# Reading the interface of a minibinder against GFA

The starting design is a 66-residue minibinder that lays a strand alongside a strand of its target, the glutathione-dependent formaldehyde-activating protein (GFA) from Pseudomonadota. The binder's next loop meets a group of aromatic side chains, and its first and third helices rest against an acidic target loop.

Target sequence: MTILKGSCHCGNIQFEVHTGLRDIVKCNCSLCSRKNALMAQAEPEEFVLVSGEDSLGLYQWNTGVARHYFCKNCGIYTHHWRRSKPCFAYNVACIEGVDKDNITEFTQVDGRSFSVTKED

Starting binder sequence: QLYRYGGYIYQSALAYIFARFKAMESEAEARAFIAENRDIFDGLSEEDLARLRRRFPDYMRFYRPQ

A model of the two together, with the target as the first chain:
Amino acid sequence: MTILKGSCHCGNIQFEVHTGLRDIVKCNCSLCSRKNALMAQAEPEEFVLVSGEDSLGLYQWNTGVARHYFCKNCGIYTHHWRRSKPCFAYNVACIEGVDKDNITEFTQVDGRSFSVTKED
Amino acid sequence: QLYRYGGYIYQSALAYIFARFKAMESEAEARAFIAENRDIFDGLSEEDLARLRRRFPDYMRFYRPQ
Repeated sequence: MTILKGSCHCGNIQFEVHTGLRDIVKCNCSLCSRKNALMAQAEPEEFVLVSGEDSLGLYQWNTGVARHYFCKNCGIYTHHWRRSKPCFAYNVACIEGVDKDNITEFTQVDGRSFSVTKED
Repeated sequence: QLYRYGGYIYQSALAYIFARFKAMESEAEARAFIAENRDIFDGLSEEDLARLRRRFPDYMRFYRPQ
């Protein structure tokens, strides 16, 4: 059984992922292009917080479907959640013992195609 | 809404229910949990329910939507 340990930079947010790294993606939407992160996926029961919930900041934009979480103290984007698949995605750079520069296989996702605009 | 169980913190009802079902050893436990927490199950989306039915078909037969 694989358990990955993750944290923000200051250590306030501690989480675990009860699976191995899989389905690593990089999205091109306006938020994702700024955070510039590789995100791995987890089923709802595979991602858990251990501590630091009071340090979680929440950001929502566009349709508000995804809940984007970051550490309010150090600013690190840790994970996001949405009601539909993929439910949880987490920042691979937060995982202990993972060298993100050695990750060569990931999927580019076109998040701009799913954005909603109110400009007419 | 946060749910605390087993030393972890769950950020969704779906994740919490998964964790509770995964720890159960009998269908009787699942029936009791559903009966005691019907409001949580009634608030799930159709997609959430479909995920639970796929992963825990035997337990979810005790839940009838309103």

Every structure and every effect on binding described here is computed, not measured. Each variant is made from, and compared with, the working design, meaning the best one so far. Mutations are always in the binder.

## The paired strand and the first helix

Q: Y8, on the binder's second strand, hydrogen-bonds to target E16 and lies against E16, H18, V48 and V50. What follows from Y to D at position 8?

A: Predicted affinity falls sharply, and the binder cannot be placed reliably. Aspartate is probably too small to cover the two valines, and it brings a negative charge toward target E16.

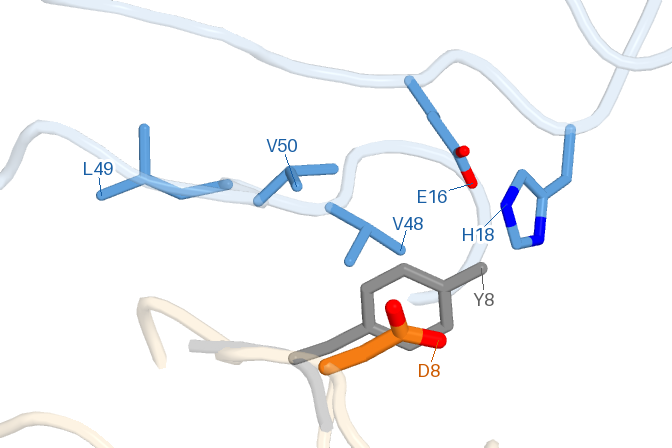
Y to D at position 8, with the old side chain in gray, the new one in orange, and target E16, H18, V48, L49 and V50 in blue. Throughout, dashed lines are the polar contacts of just the one model drawn; some don't hold up in repeat predictions, and the text doesn't count them.

Q: How does Y to K at position 8 fare, putting a positive charge on the same patch?

A: This variant is far inferior by the score and also lacks a dependable pose. Since neither charge serves, the patch likely needs tyrosine's broad ring, perhaps with its hydrogen bond.

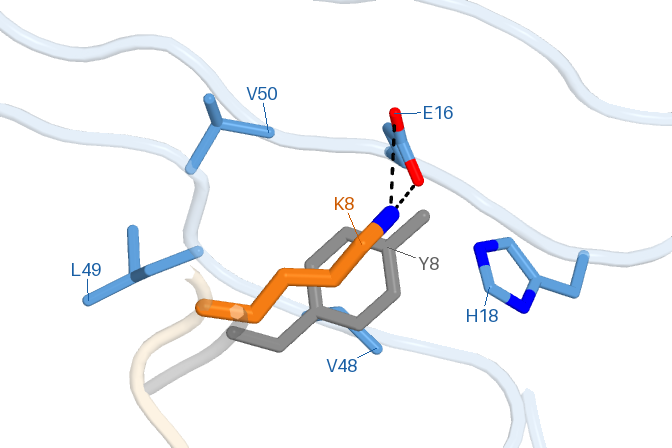
Y to K at position 8, beside target E16, H18, V48, L49 and V50.

Q: In the binder's first helix, A15 rests on target P44. What does A to M at position 15 do?

A: It is predicted to be very harmful, and no trustworthy complex emerges. The helix may sit too close to the target to accommodate a long side chain here.

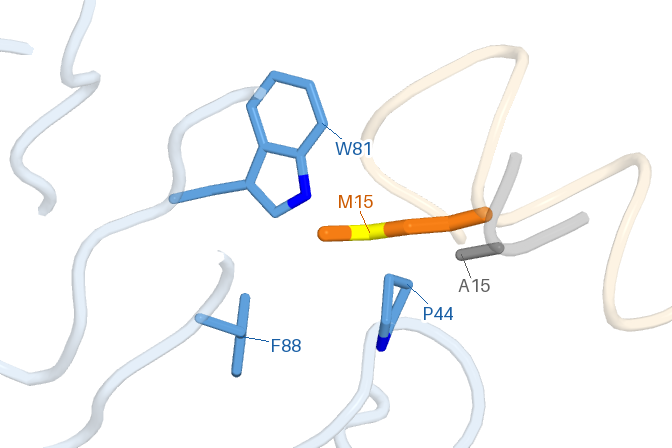
A to M at position 15, with target P44, W81 and F88.

Q: Binder I9 shares a backbone hydrogen bond with target L49 and touches both L49 and E53. What about I to Q at position 9?

A: The variant underperforms badly in silico, and its placement is uncertain. Glutamine has the same backbone groups, so the likely loss is isoleucine's branched, nonpolar side chain, which favors strands and suits a neighboring leucine.

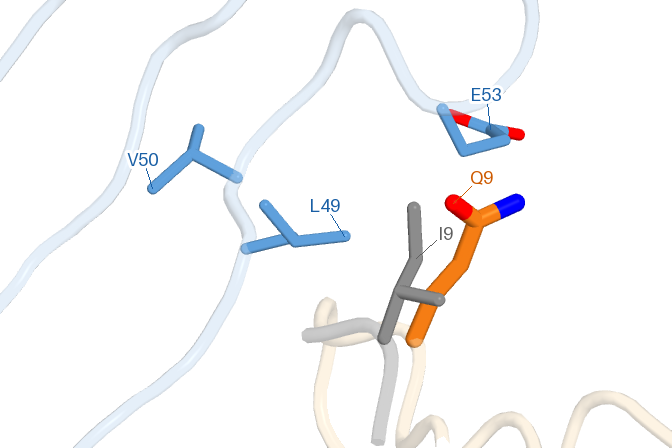
I to Q at position 9, laid onto the earlier design's pose, with target L49, V50 and E53.

## The binder's loop and the helices beyond it

Q: S12, in the loop after the binder's second strand, sits against target W81. What is the effect of S to N at position 12?

A: Predicted affinity rises greatly, and this becomes the working design. N12 still meets W81, while binder L14 gains target W81 and P86, and binder F18 gains target P44. Asparagine may favor a loop shape that seats the following helix more snugly.

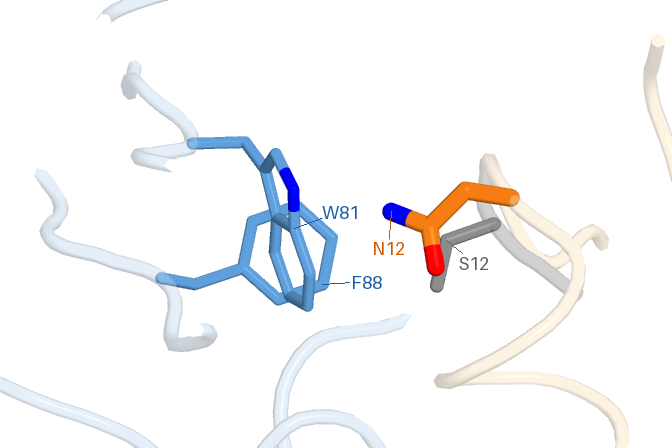
S to N at position 12, near target W81 and F88.

Q: Binder K22, on the first helix, lies against target E45 and forms a salt bridge with it. How does K to R at position 22 compare?

A: The variant is expected to be a weaker binder. R22 keeps the bridge, and binder D48 and R51 pick up target R83. However, binder Q11 leaves target F88, and binder L14 and R51 lose contacts with target P86. The bulkier charged group may shift how the binder sits.

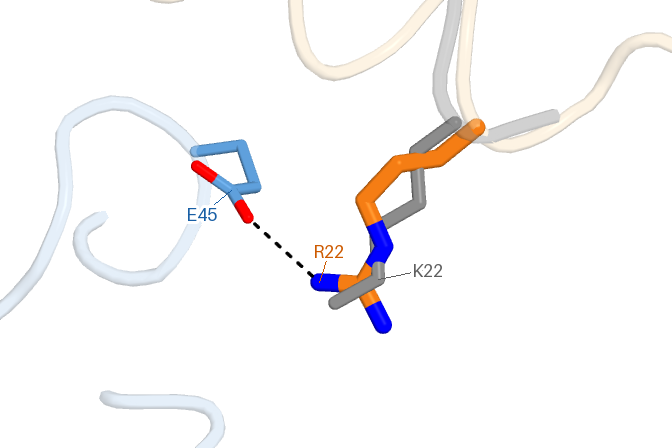
K to R at position 22, opposite target E45.

Q: Binder A15 contacts target P44, while binder E47, on the third helix, just grazes target R83. What comes of A to G at position 15 together with E to S at position 47?

A: The pair outperforms the working design in silico, and both mutations are carried forward. G15 only brushes target P44 and E45, and S47 has no lasting partner. Binder Q11, L14 and R51 lose contacts with target F88, W81 and P86, respectively. The contacts do not explain the gain, and neither mutation can be credited alone.

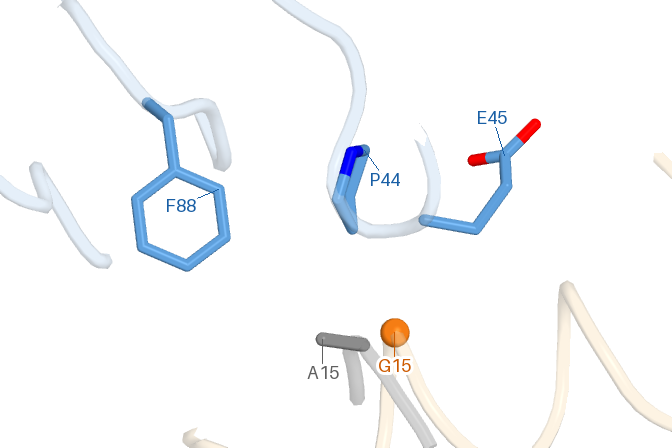
A to G at position 15, with target P44, E45 and F88.

Q: With binder K22 still bridging to target E45, what does K to G at position 22 do?

A: Predicted affinity drops steeply. G22 makes no stable contact, and although binder Q11 regains target F88, binder L14 and F18 lose target P86 and P44, respectively. The missing salt bridge is a likely cause, and glycine may also loosen the helix.

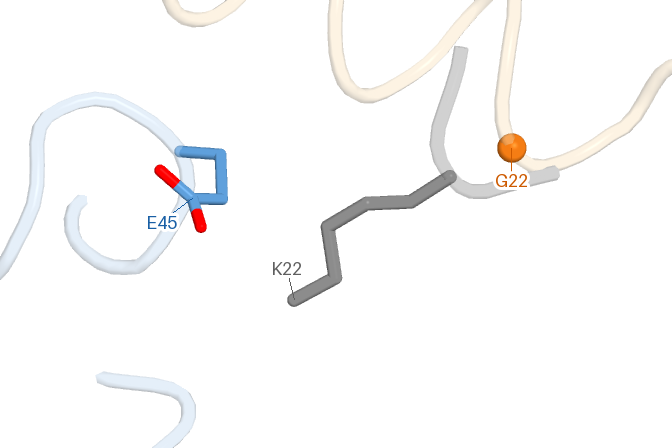
K to G at position 22, beside target E45.

Q: In the binder's loop, Q11 touches target L49 and H79 and hydrogen-bonds to the histidine. How does Q to A at position 11 turn out?

A: By the score, it is far inferior. A11 touches only target F88, and new contacts from binder N12, L14 and R51 do not compensate. Alanine seems too short to fill this site, and its side chain cannot hydrogen-bond.

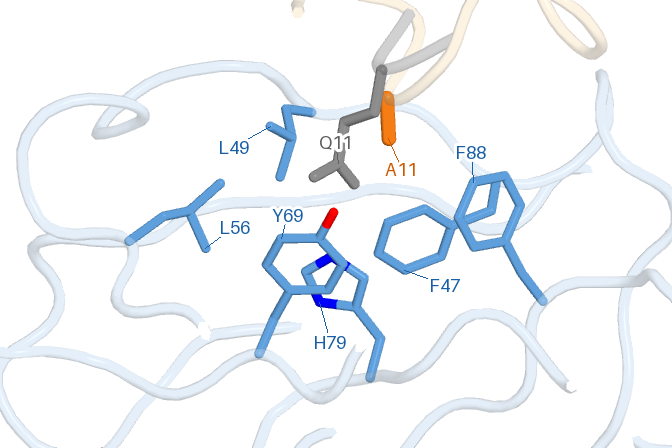
Q to A at position 11, among target F47, L49, L56, Y69, H79 and F88.

Q: Binder Y10 lies on target V48, and binder F18 covers target P44 and E45. What happens with Y to V at position 10 plus F to K at position 18?

A: A much weaker binder is expected, with no reliable pose to inspect. Removing two rings plausibly strips packing from both strand and helix, but the share due to each mutation is unknown.

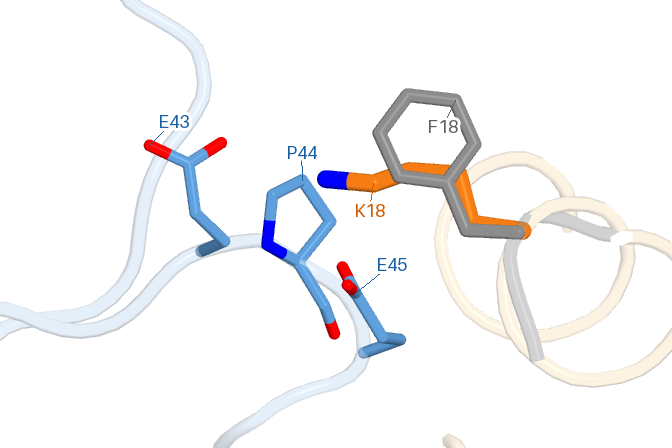
F to K at position 18, overlaid on the earlier design's pose, with target E43, P44 and E45.

Q: What if the ring over target P44 and E45 gains a hydroxyl, through F to Y at position 18?

A: The mutation is predicted to be harmful. Y18 keeps both partners, but binder L14 and R51 come off target P86, and R51 hydrogen-bonds to the backbone of target R83. Accommodating the hydroxyl may nudge the helices aside.

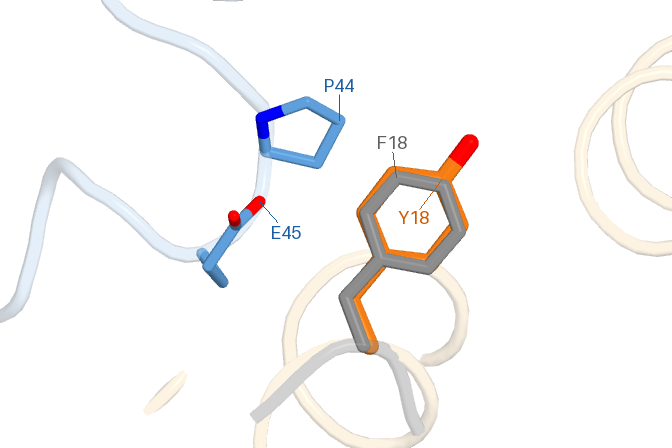
F to Y at position 18, over target P44 and E45.

## Around target E53, P44 and H79

Q: Near the binder's N-terminus, L2 leans on target E53. What does L to H at position 2 change?

A: It is predicted to be harmless but brings no clear gain, so the working design keeps leucine. H2 touches E53 too, suggesting that this contact does not require a purely nonpolar side chain.

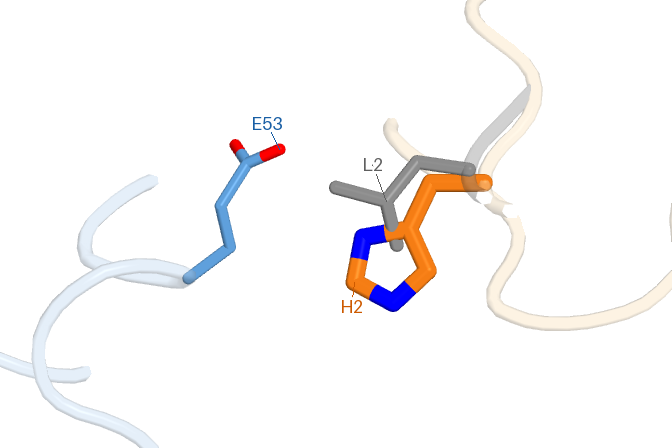
L to H at position 2, next to target E53.

Q: Binder L14, on the first helix, spans target P44 and P86. How does L to V at position 14 fare?

A: It underperforms by a wide margin in silico. V14 reaches only P44, and binder Q11, F18 and K22 each lose some packing, although binder R51 gains target P44 and a salt bridge to E45. Valine is probably too short to span both prolines, and it suits a helix less well.

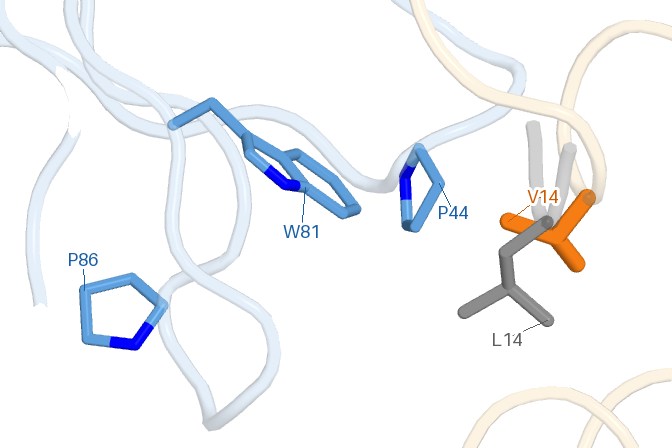
L to V at position 14, with target P44, W81 and P86.

Q: In the working design, F18 meets target P44 and E45, and R51, on the third helix, rests on target P86. What results from F to Y at position 18 combined with R to M at position 51?

A: Predicted affinity is about level, and the working design stays as it is. Both new residues keep their predecessors' contacts. Because Y18 alone is unfavorable, M51 appears to offset it, perhaps because a long nonpolar chain suits the proline.

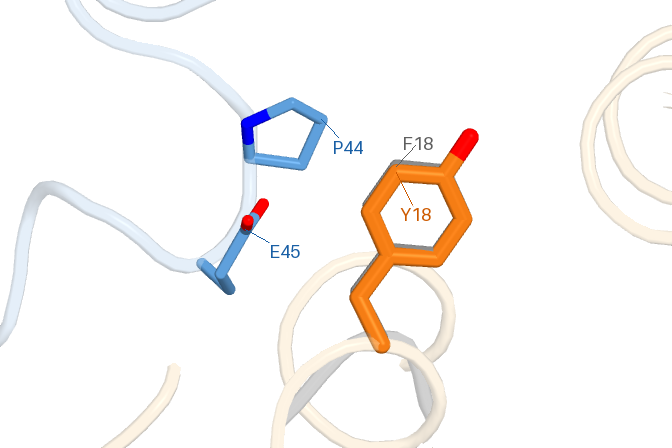
F to Y at position 18 in the double variant, with target P44 and E45.

Q: Binder Q11 contacts target L49 and hydrogen-bonds to target H79. What about Q to I at position 11?

A: Predicted affinity falls. I11 nestles against target L49, Y69, H79 and F88, and binder L14, S47 and R51 add contacts, but the hydrogen bond to H79 is gone. Isoleucine costs less than alanine, which suggests that filling the site helps but does not replace the polar bond.

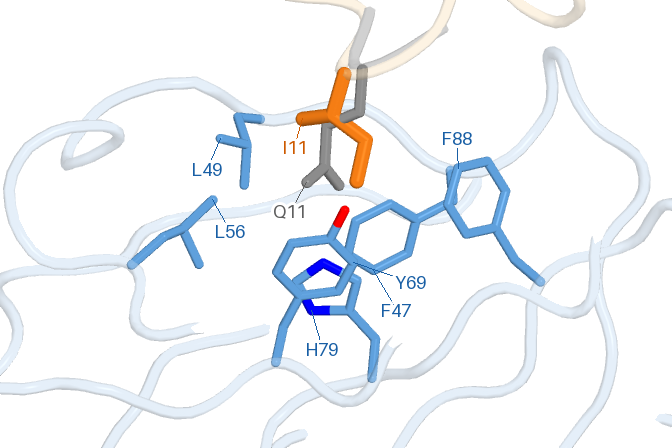
Q to I at position 11, among target F47, L49, L56, Y69, H79 and F88.

## The target's acidic patches

Q: Binder F18 presents its ring to target P44 and E45. What is the effect of F to L at position 18?

A: The variant is superior by the score and becomes the working design. L18 touches the same residues, so the contacts offer no direct explanation. Leucine is smaller than either aromatic residue and favors helices, so it may fit this surface more easily.

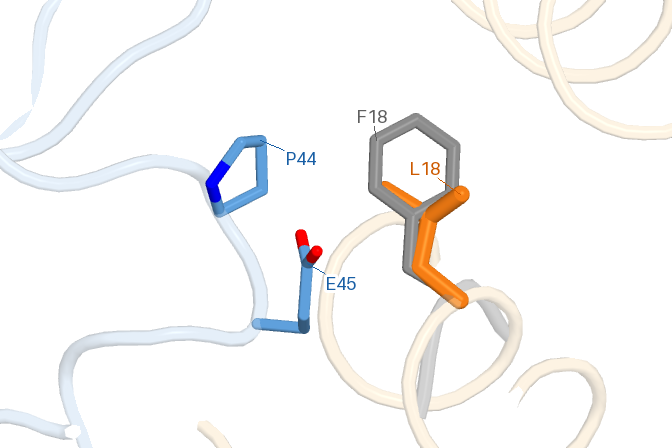
F to L at position 18, against target P44 and E45.

Q: Binder R51 now forms a salt bridge with target E43. What follows from R to N at position 51?

A: This is expected to be a weaker binder. N51 loses the bridge and only skims target P86. Given that uncharged methionine is tolerated alongside Y18, lost reach may matter as much as lost charge.

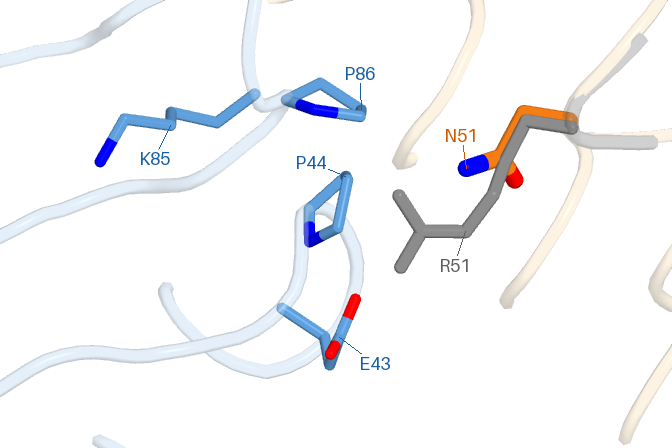
R to N at position 51, with target E43, P44, K85 and P86.

Q: Binder L2 still lies against target E53. How does L to K at position 2 compare?

A: It underperforms in silico. K2 touches E53 without forming a salt bridge, and binder Y10 gains target E45. These contacts leave the decline unexplained, but they show that neighboring opposite charges need not pair.

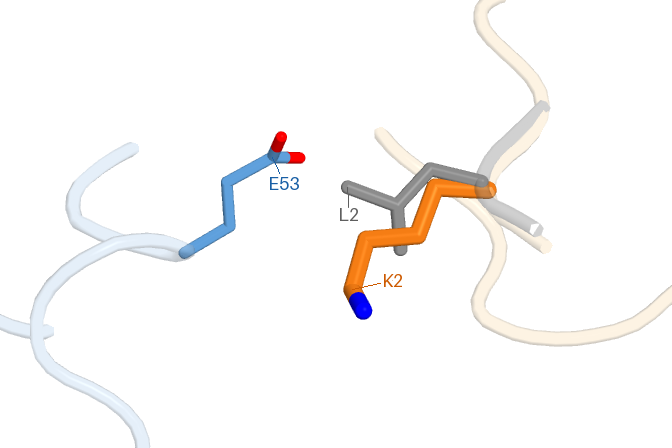
L to K at position 2, beside target E53.

## What this target wants from a binder

The best design overall carries S to N at position 12, A to G at position 15, F to L at position 18 and E to S at position 47. Its predicted affinity is far above that of the start, and its interface is modelled with confidence.

Final binder sequence: QLYRYGGYIYQNALGYILARFKAMESEAEARAFIAENRDIFDGLSESDLARLRRRFPDYMRFYRPQ

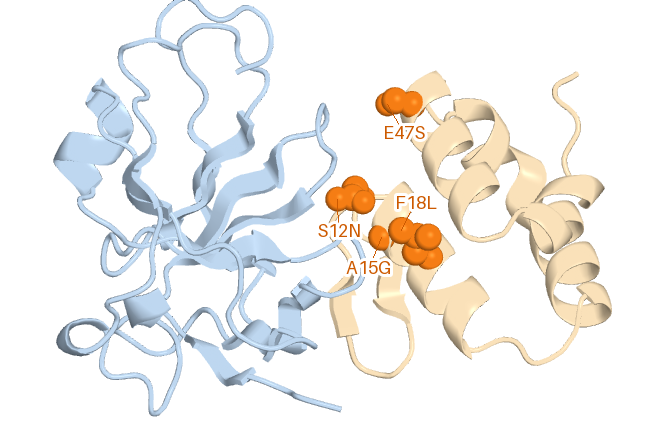
The whole final complex, with the target in pale blue, the binder in pale orange and the side chains that differ from the start as orange spheres.

The predictions favor a binder strand paired with target L49, with tyrosine at position 8 covering target V48 and V50 and a nonpolar isoleucine at position 9. In the following loop, they favor glutamine at position 11 to hydrogen-bond with target H79, and asparagine at position 12 against target W81.

On the first helix, they prefer leucines at positions 14 and 18 around target P44, a very small residue at position 15, and lysine at position 22 to pair with target E45. The evidence for G15 comes only in combination with S47. Binder position 51 seems to need a long side chain. In the final model, binder R51, R55 and R4 form salt bridges with target E43, E45 and E53, respectively, though the latter two bridges are untested.

The predictions argue against charge at binder position 8, glutamine at 9, bulk at 15, lysine at 2, and shortened side chains at 11, 14, 22 or 51. Even conservative swaps, such as arginine at 22 or tyrosine alone at 18, can lower predicted affinity, and extra contacts do not by themselves make a better design.